Side-chain swaps in a minibinder against a COX assembly mitochondrial protein

The target, a COX assembly mitochondrial protein from Strongyloidea, or possibly one domain of it: MMCLGDPDDRTLRRIEADVIIPNRMNAQIEKVECNESYLDLVRCMRERGGVKGLRQCKPELAIFNRCKYIKFNDTDFRERMTEEYLKERSEARRTGKTTRERKLEQYREWKKEHESSS

The starting minibinder, 78 residues long: MSLEELADRVLDAVSDNSLSDDEKKRKIKKWVEEYRKENRKMSDDEIDEFAEYAVDFISQLGSPESAKKIIIEIFKNQ

Modelled complex:
Amino acid sequence: MMCLGDPDDRTLRRIEADVIIPNRMNAQIEKVECNESYLDLVRCMRERGGVKGLRQCKPELAIFNRCKYIKFNDTDFRERMTEEYLKERSEARRTGKTTRERKLEQYREWKKEHESSS
Amino acid sequence: MSLEELADRVLDAVSDNSLSDDEKKRKIKKWVEEYRKENRKMSDDEIDEFAEYAVDFISQLGSPESAKKIIIEIFKNQ
């Protein structure tokens, strides 16, 4: 049996706390928490073209950065991201399957229940 | 050099805490000039402007994935 660590262990390794959790927070911030301001920034960069956007889209960057700064200092957000990671790690240690693999299995099961009735 | 490789090298330079800002700008300028030889027609002024402002702009994004996407967008639309 391959040892993946204790599923019930809630301690974070240094790389998890210093790299993994912040990276997950950044991804969530871009895609969900601050998505509107992120998309405004991207649109500005596209409209101004290339290098000019570095100067001309500073207002949009500032708005995105303010939203991101608020979320990085949001204790509840950090705790939520940490809990989500720990849950995924626990399930990976318990099952030997990644979160992606499990979600595909759940989708296939959901699809069978909603398609096979026809 | 591919655009994705350029973006990775620019990110590496911005993130390298052993480099001063001037050293970061010089490395970034060098990588963009190398990229220009095969892939894009940027003026010397545009290269200088990118190198001058990219460090602050990219470092403020905070996410390697966001920064990489923005770098690619900049050069893709030149």
């Amino acid at each position: 049996m391959m040892c993946l660590g204790d599923p019930d262990d809630r301690t974070l390794r240094r790389i998890e706390a210093d790299v993994i959790i912040p990276n997950r927070m950044n991804a969530q911030i871009e895609k969900v928490e601050c998505n509107e301001s992120y998309l405004d920034l991207v649109r500005c960069m596209r409209e101004r073209g290339g290098v000019k956007g570095l100067r001309q889209c500073k207002p949009e960057l500032a708005i995105f950065n303010r939203c991101k700064y608020i979320k990085f200092n949001d204790t509840d957000f950090r705790e939520r991201m940490t809990e989500e990671y720990l849950k995924e790690r626990s399930e990976a240690r318990r099952t030997g399957k990644t979160t992606r693999e499990r979600k595909l299995e759940q989708y296939r099961e959901w699809k069978k229940e909603h398609e096979s009735s026809s | 050099m591919s655009l994705e490789e350029l973006a990775d090298r620019v990110l590496d330079a911005v993130s390298d805490n052993s480099l001063s800002d001037d050293e970061k700008k010089r490395k970034i300028k060098k990588w963009v000039e190398e990229y220009r030889k095969e892939n894009r027609k940027m003026s010397d002024d545009e290269i200088d402007e990118f190198a001058e402002y990219a460090v602050d702009f990219i470092s403020q994004l905070g996410s390697p994935e966001s920064a990489k996407k923005i770098i690619i967008e900049i050069f893709k639309n030149q």

The site is a largely helical surface of the target. Its nonpolar residues include L41, V42, M45, V51, L54, L61 and F64, and its polar and charged residues include E30, Y38, R46, R55, K58, N65 and K68. The binder meets this surface with helices 3 and 4. All structures and binding outcomes described here are computed predictions, and none comes from an experiment. Each candidate carries one or more swaps in the binder and is compared with the parent sequence, meaning the best design up to that point.

The first candidate combines E46M, E49Y and Q60W in helix 3, and appears to impair predicted binding severely. In the parent sequence, binder E46 grazes target V51, while E49 rests against target V51 and R55 and forms a salt bridge with the latter. Binder Q60 lies against target L61 and hydrogen bonds to target N65 and, through a backbone contact, K68. The candidate has no reliable bound model. Tyrosine cannot keep the salt bridge and tryptophan is much bulkier than glutamine, but neither can be singled out as the cause.

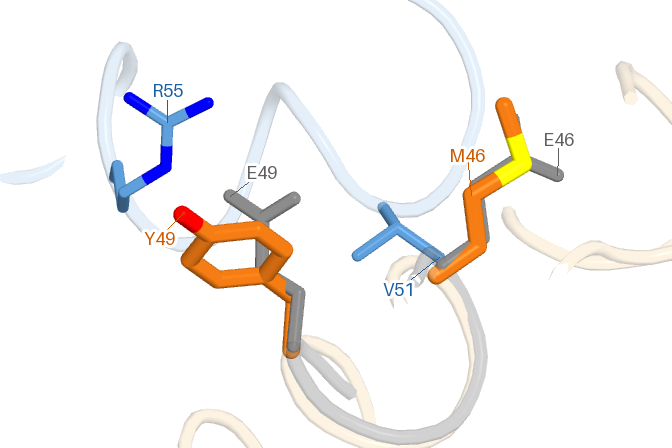
E49Y and E46M are laid onto the parent pose beside target V51 and R55, with old side chains in gray, new ones in orange and target residues in blue. Each close-up shows one of several predicted models, with close polar atoms joined by dashes; the text goes by what most predictions agree on, which may be fewer bonds.

With E49T, F50H and E73D, the modelled association with the target seems to deteriorate sharply. Binder F50 in helix 3 normally sits against target V51 and L54, and E73 in helix 4 pairs with target R46. No dependable placement emerges for the candidate. Histidine brings polarity to a nonpolar contact, threonine removes the charge that pairs with target R55, and aspartate shortens the reach toward target R46, so any of the three could contribute.

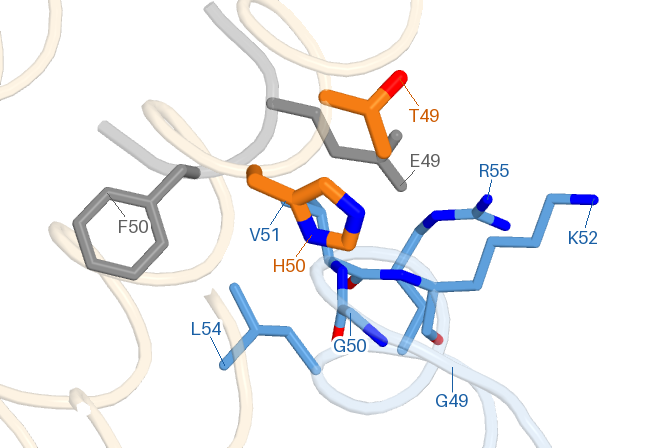
E49T and F50H are overlaid on the parent pose near target V51, L54 and R55.

Once F50R, Q60T and E73G are made, the predicted interaction is badly undermined. The binder's position becomes uncertain, leaving only the old contacts as a guide. Arginine would put a charge against target V51 and L54, threonine may be too short to reach target N65, and glycine gives up the salt bridge to target R46. These effects cannot be separated here.

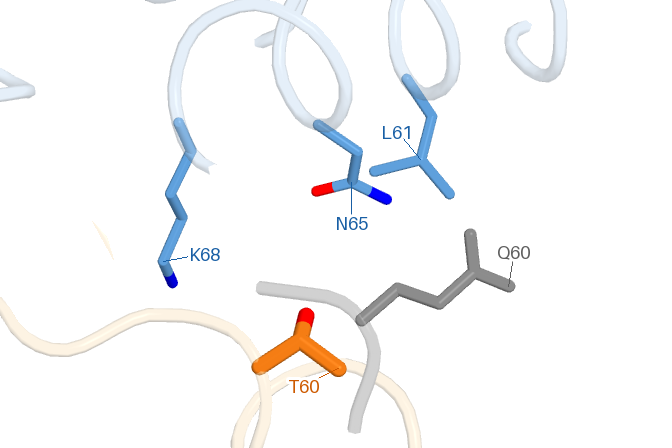
Q60T is shown with target L61, N65 and K68.

N77S, in helix 4, appears to have essentially no effect on predicted binding. The asparagine only brushes target R46 and G50, and the serine is just as loosely placed by target G49 and G50. Binder Q78 gains a hydrogen bond to the backbone of target V51 without evident benefit. The starting design remains the parent sequence.

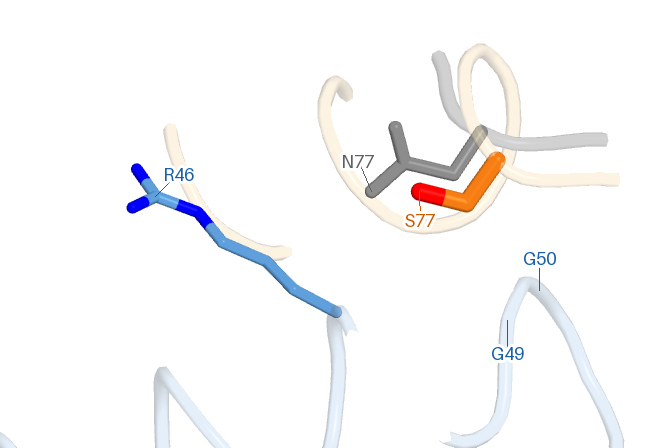
N77S is shown beside target R46, G49 and G50.

With D45E, Q60E and K69E, the computed association seems to improve greatly. Binder E60 stays against target L61, has a backbone hydrogen bond to target N65 and adds a salt bridge with target K58. In helix 4, binder position 69 trades a salt bridge with target E30 for a hydrogen bond to target Y38. Position 45 in helix 3 has no lasting contact before or after. The new charge pair at position 60 is a plausible source of the gain, although this candidate does not isolate it. All three swaps enter the parent sequence.

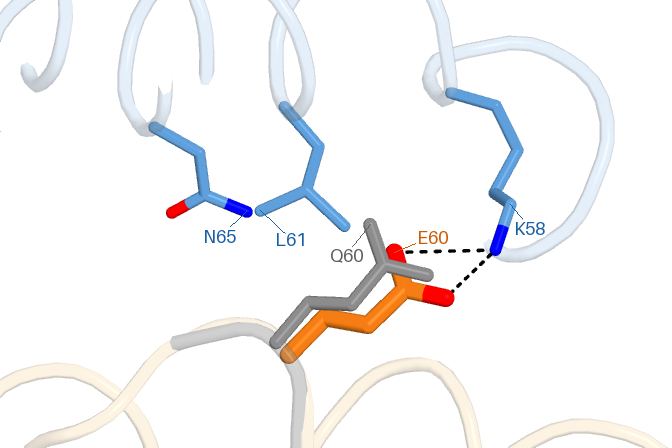
Q60E is shown with target K58, L61 and N65.

Once E46D, F50A and E69D are made, the interaction is predicted to be much weaker, and no trustworthy bound arrangement is found. Alanine removes the ring that covers target V51 and L54. The aspartates shorten binder E46, which is marginal at target V51, and E69, which hydrogen bonds to target Y38. Loss of the ring is a reasonable suspect, but the other swaps may share the blame.

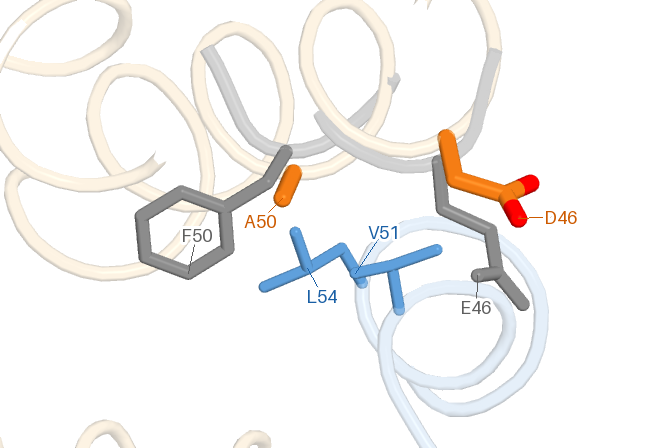
F50A and E46D are placed on the parent pose next to target V51 and L54.

Y53A alone appears to impair modelled binding severely. The tyrosine, in binder helix 3, lies against target L54 and R55, where a broad ring can cover both a leucine and the hydrocarbon stretch of an arginine. Alanine offers little of that surface, which probably explains why the candidate cannot be placed reliably on the target.

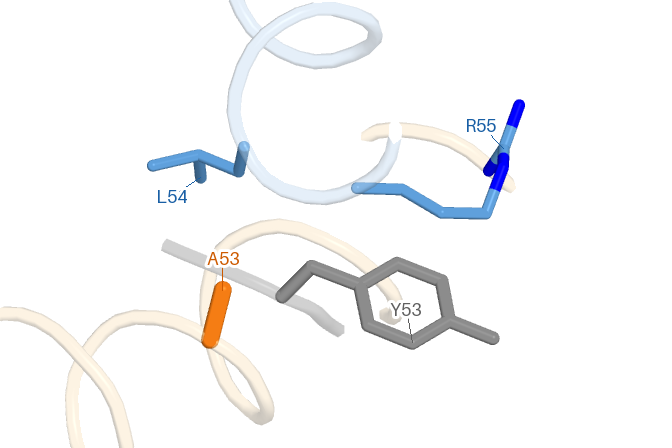
Y53A is shown with target L54 and R55.

With S66L, the predicted association seems to improve. The serine, in binder helix 4, hydrogen bonds to target E30 and touches target Y38. Leucine gives up the hydrogen bond but fits against target E30, Y38 and F64. Elsewhere, binder F57 gains contact with target L41, while I70 loses contact with target V42. Added nonpolar packing against the two aromatic rings likely outweighs the lost bond, and L66 is carried forward.

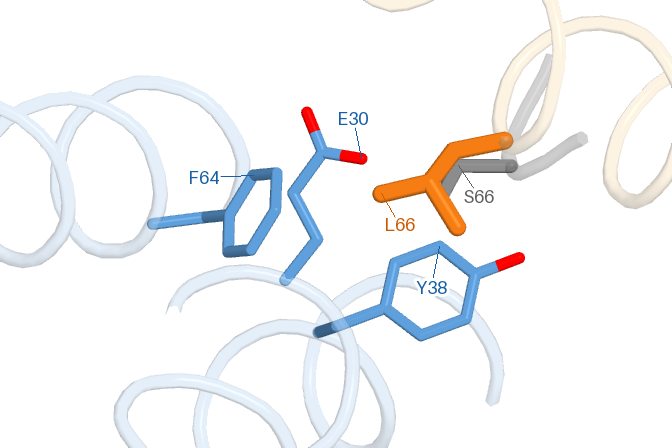
S66L is shown among target E30, Y38 and F64.

Once L66F is made, the computed interaction is greatly undermined. Phenylalanine keeps the partners of leucine and also reaches target L41 and V42. However, binder F57 loses target L41, and binder L61 loses target F64. The larger ring may crowd its neighbours away from the surface, so that wider contact at one position comes at the expense of the overall fit.

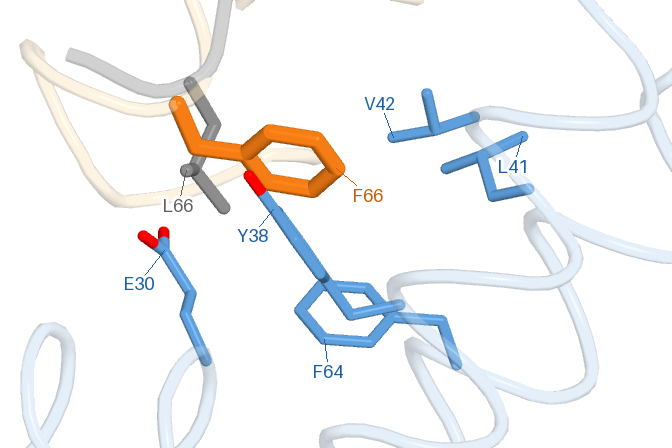
L66F is shown with target E30, Y38, L41, V42 and F64.

F57M appears to impair predicted binding heavily. In the parent sequence, this helix 3 ring spans target L41, M45, L54 and L61, a large part of the nonpolar surface. With methionine, no convincing complex is obtained. Hydrophobic character alone seems insufficient, perhaps because a flexible chain cannot fill the space as a flat, rigid ring does.

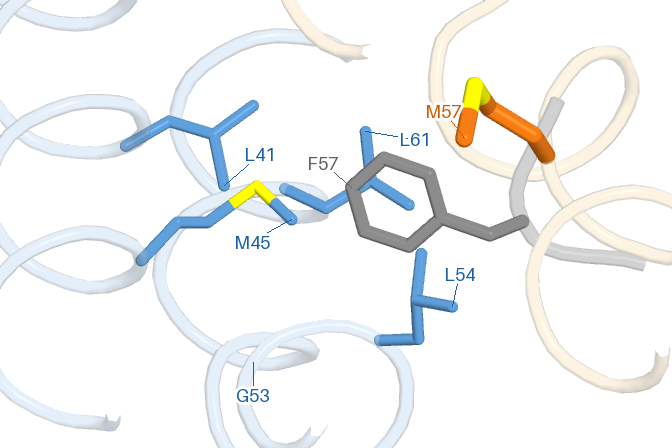
F57M is superimposed on the parent pose among target L41, M45, L54 and L61.

With L66R, E69Q and I70W, all in helix 4, the modelled association seems to deteriorate markedly. Binder R66 forms a salt bridge with target E30 and keeps target Y38 but leaves F64, and Q69 loses the hydrogen bond to target Y38. Binder W70 retains the isoleucine's contacts with target Y38 and M45, adding target V42 and a hydrogen bond to Y38. In helix 3, however, E60 parts from target K58, and binder L61 from target L61 and F64. The bulky pair may displace the neighbouring helix, though no single swap is shown to be responsible.

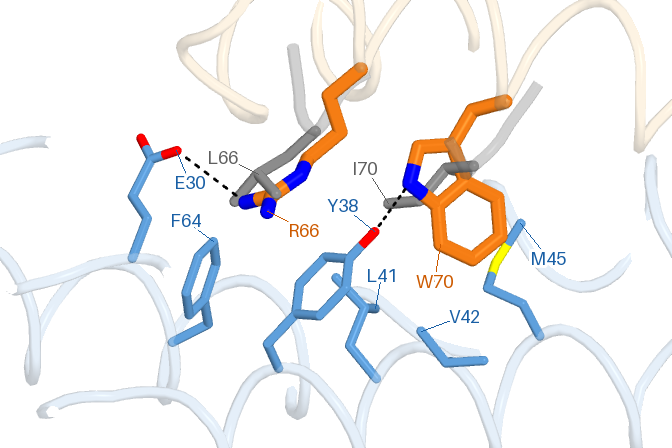
I70W and L66R are shown near target E30, Y38, V42, M45 and F64.

Once A54G is made, the predicted interaction is strengthened. This helix 3 position only skims target L54 as either alanine or glycine, so the contacts do not explain the gain. G54 joins the parent sequence.

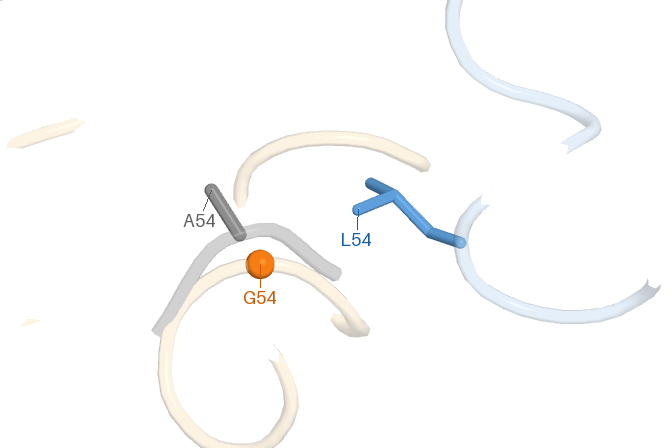
Binder swap A54G is shown beside target L54.

E60K appears to impair computed binding severely. Lysine keeps the contact with target L61 and the backbone hydrogen bond to target N65, but the salt bridge with target K58 is gone. Binder L61 also loses target L61 and F64, and L66 loses target E30, while N77 gains a contact with target G49. Replacing an attractive charge pair with two positive charges probably loosens this part of the interface, which supports a role for E60 in the earlier gain.

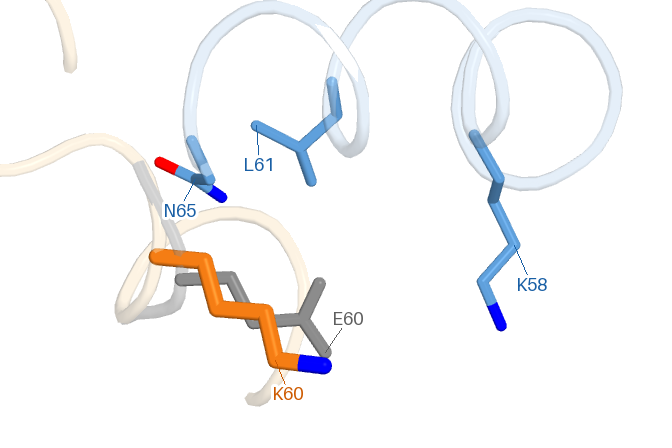
E60K is shown with target K58, L61 and N65.

With V10I, L11V and N17D, the predicted association seems to hold. Binder positions 10 and 11 lie in helix 1 and position 17 in a loop, and none has a persistent target contact before or after. The swaps are not kept.

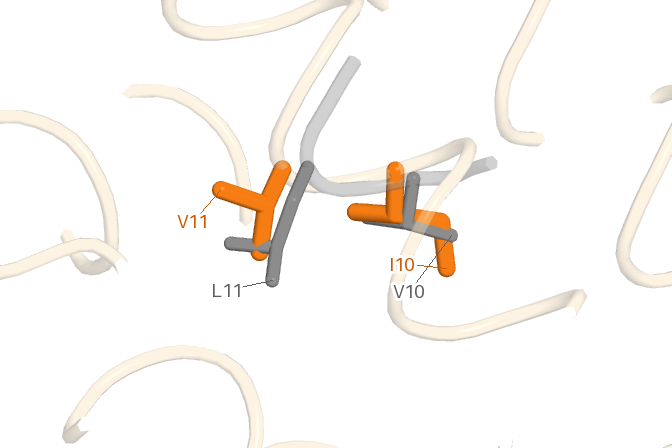
V10I and L11V are shown, with no target residue near enough to draw.

Once Y53G is made, the modelled interaction is greatly weakened. Where the binder's tyrosine covers target L54 and R55, glycine makes only glancing contact with L54. A new hydrogen bond from binder Q78 to the backbone of target G49 does not compensate. Together with Y53A, this suggests that the position needs a large side chain.

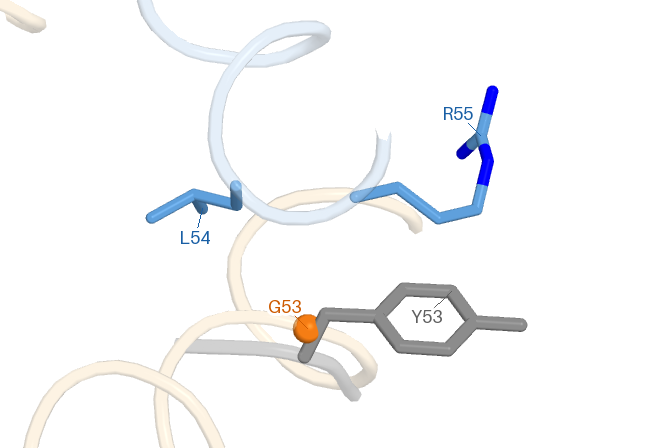
Y53G is shown next to target L54 and R55.

The combination of N17D, I28V and N77S appears to leave predicted binding about the same. Binder positions 17, in a loop, and 28, in helix 2, have no sustained contact with the target. S77 gains a hydrogen bond to the backbone of target G50 that the asparagine lacks, but this peripheral bond seems to add little. The parent sequence is unchanged.

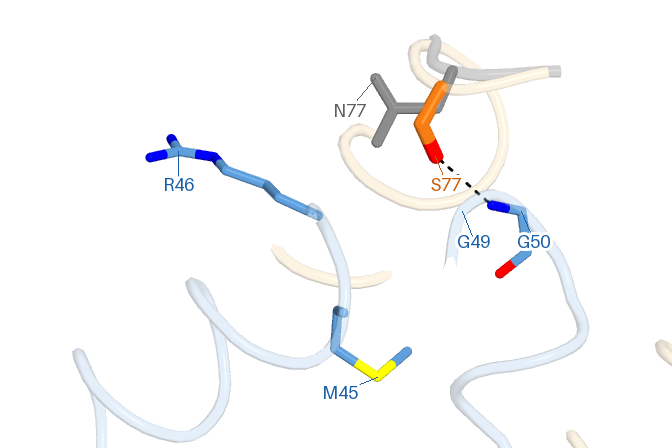
N77S is shown with target M45, R46, G49 and G50.

With L61K, S63T and E73D, the computed association seems to deteriorate steeply, and the bound geometry is unresolved. In the parent sequence, binder L61 in helix 3 lies against target L61 and F64, loop residue S63 hydrogen bonds to target E30, and E73 pairs with target R46. Lysine would bring a charge to a nonpolar patch, threonine adds a branch beside the hydroxyl, and aspartate shortens the acid. Their separate costs are unknown.

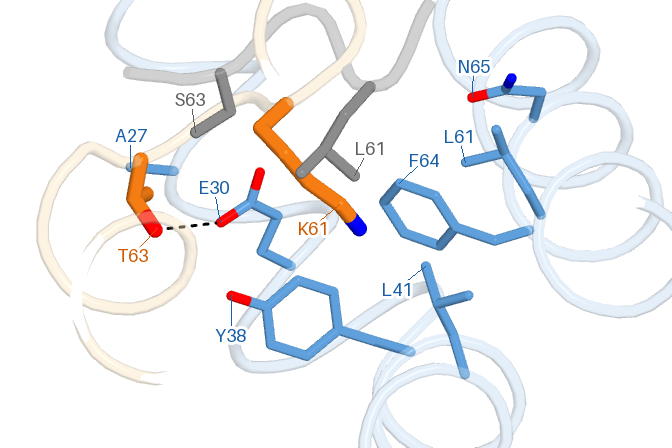
L61K and S63T are shown near target E30, Y38, L61, F64 and N65.

Once L66H is made, the predicted interaction is preserved at about the level of the parent sequence. Histidine touches target E30, Y38 and F64 as leucine does and adds a hydrogen bond to E30, while binder E73 gains contact with target V42. A ring is therefore tolerated here, perhaps because this one is smaller and more polar than phenylalanine's. The parent sequence keeps leucine.

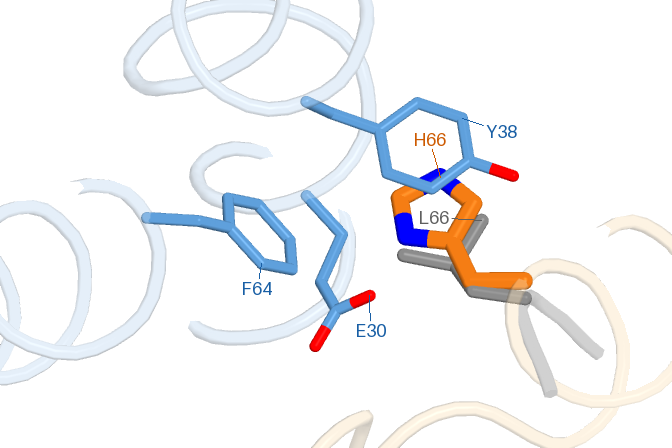
L66H is shown among target E30, Y38 and F64.

K41G appears to have no appreciable effect on modelled binding. This binder loop position makes no steady contact in either form. Binder M42 gains contact with target V51 while F50 loses contact with target L54, changes that may offset each other. The swap is not adopted.

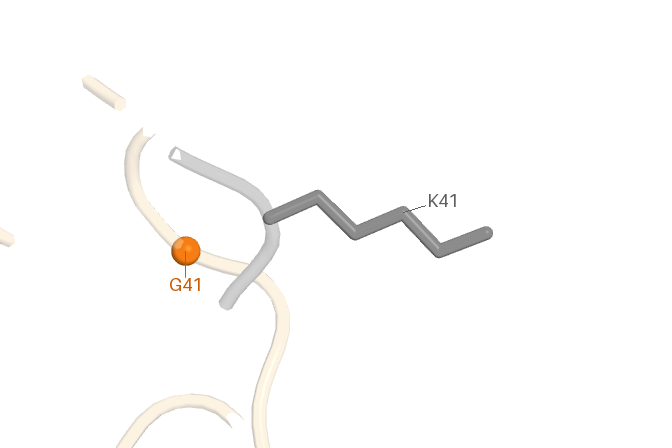
K41G is shown, with no target residue within drawing range.

The best design overall carries D45E, A54G, Q60E, S66L and K69E. It is predicted to bind far better than the starting design, and its interface is modelled with confidence.

Its sequence is: MSLEELADRVLDAVSDNSLSDDEKKRKIKKWVEEYRKENRKMSDEEIDEFAEYGVDFISELGSPELAKEIIIEIFKNQ

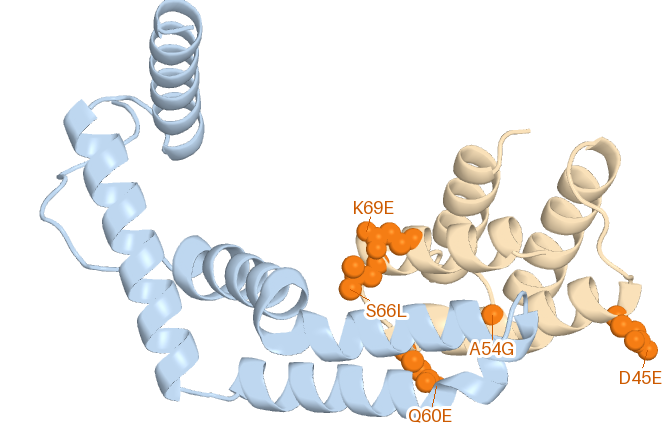
The whole final complex is shown with the target in pale blue, the binder in pale orange and the side chains that differ from the start as orange spheres.

For this target, the predictions favor a binder that covers the nonpolar surface with large, well-fitted side chains. The clearest cases are binder F57, over target L41, M45, L54 and L61, and binder Y53, over target L54 and R55. Binder F50, L61, I70 and I74 complete this face, although the first three are changed only alongside other swaps and I74 is untested. At binder position 66, a medium-sized leucine or histidine is preferred against target E30, Y38 and F64. Glycine is favored over alanine at binder position 54, for reasons the contacts do not reveal.

Around that core, the predictions favor glutamates facing the target's basic residues: binder E60 with target K58, which has the most direct support, along with E49 with target R55 and E73 with target R46. Binder S63 and E69 supply hydrogen bonds to target E30 and Y38, whereas the swaps tried at binder positions 10, 11, 17, 28, 41 and 77 make little difference. The binder changes to avoid are a small residue at 53, methionine at 57, lysine at 60 and phenylalanine at 66. Combined swaps also argue, less directly, against polar or small residues at 50, a charge at 61, tryptophan at 70, and removing or shortening the acids at 49 and 73.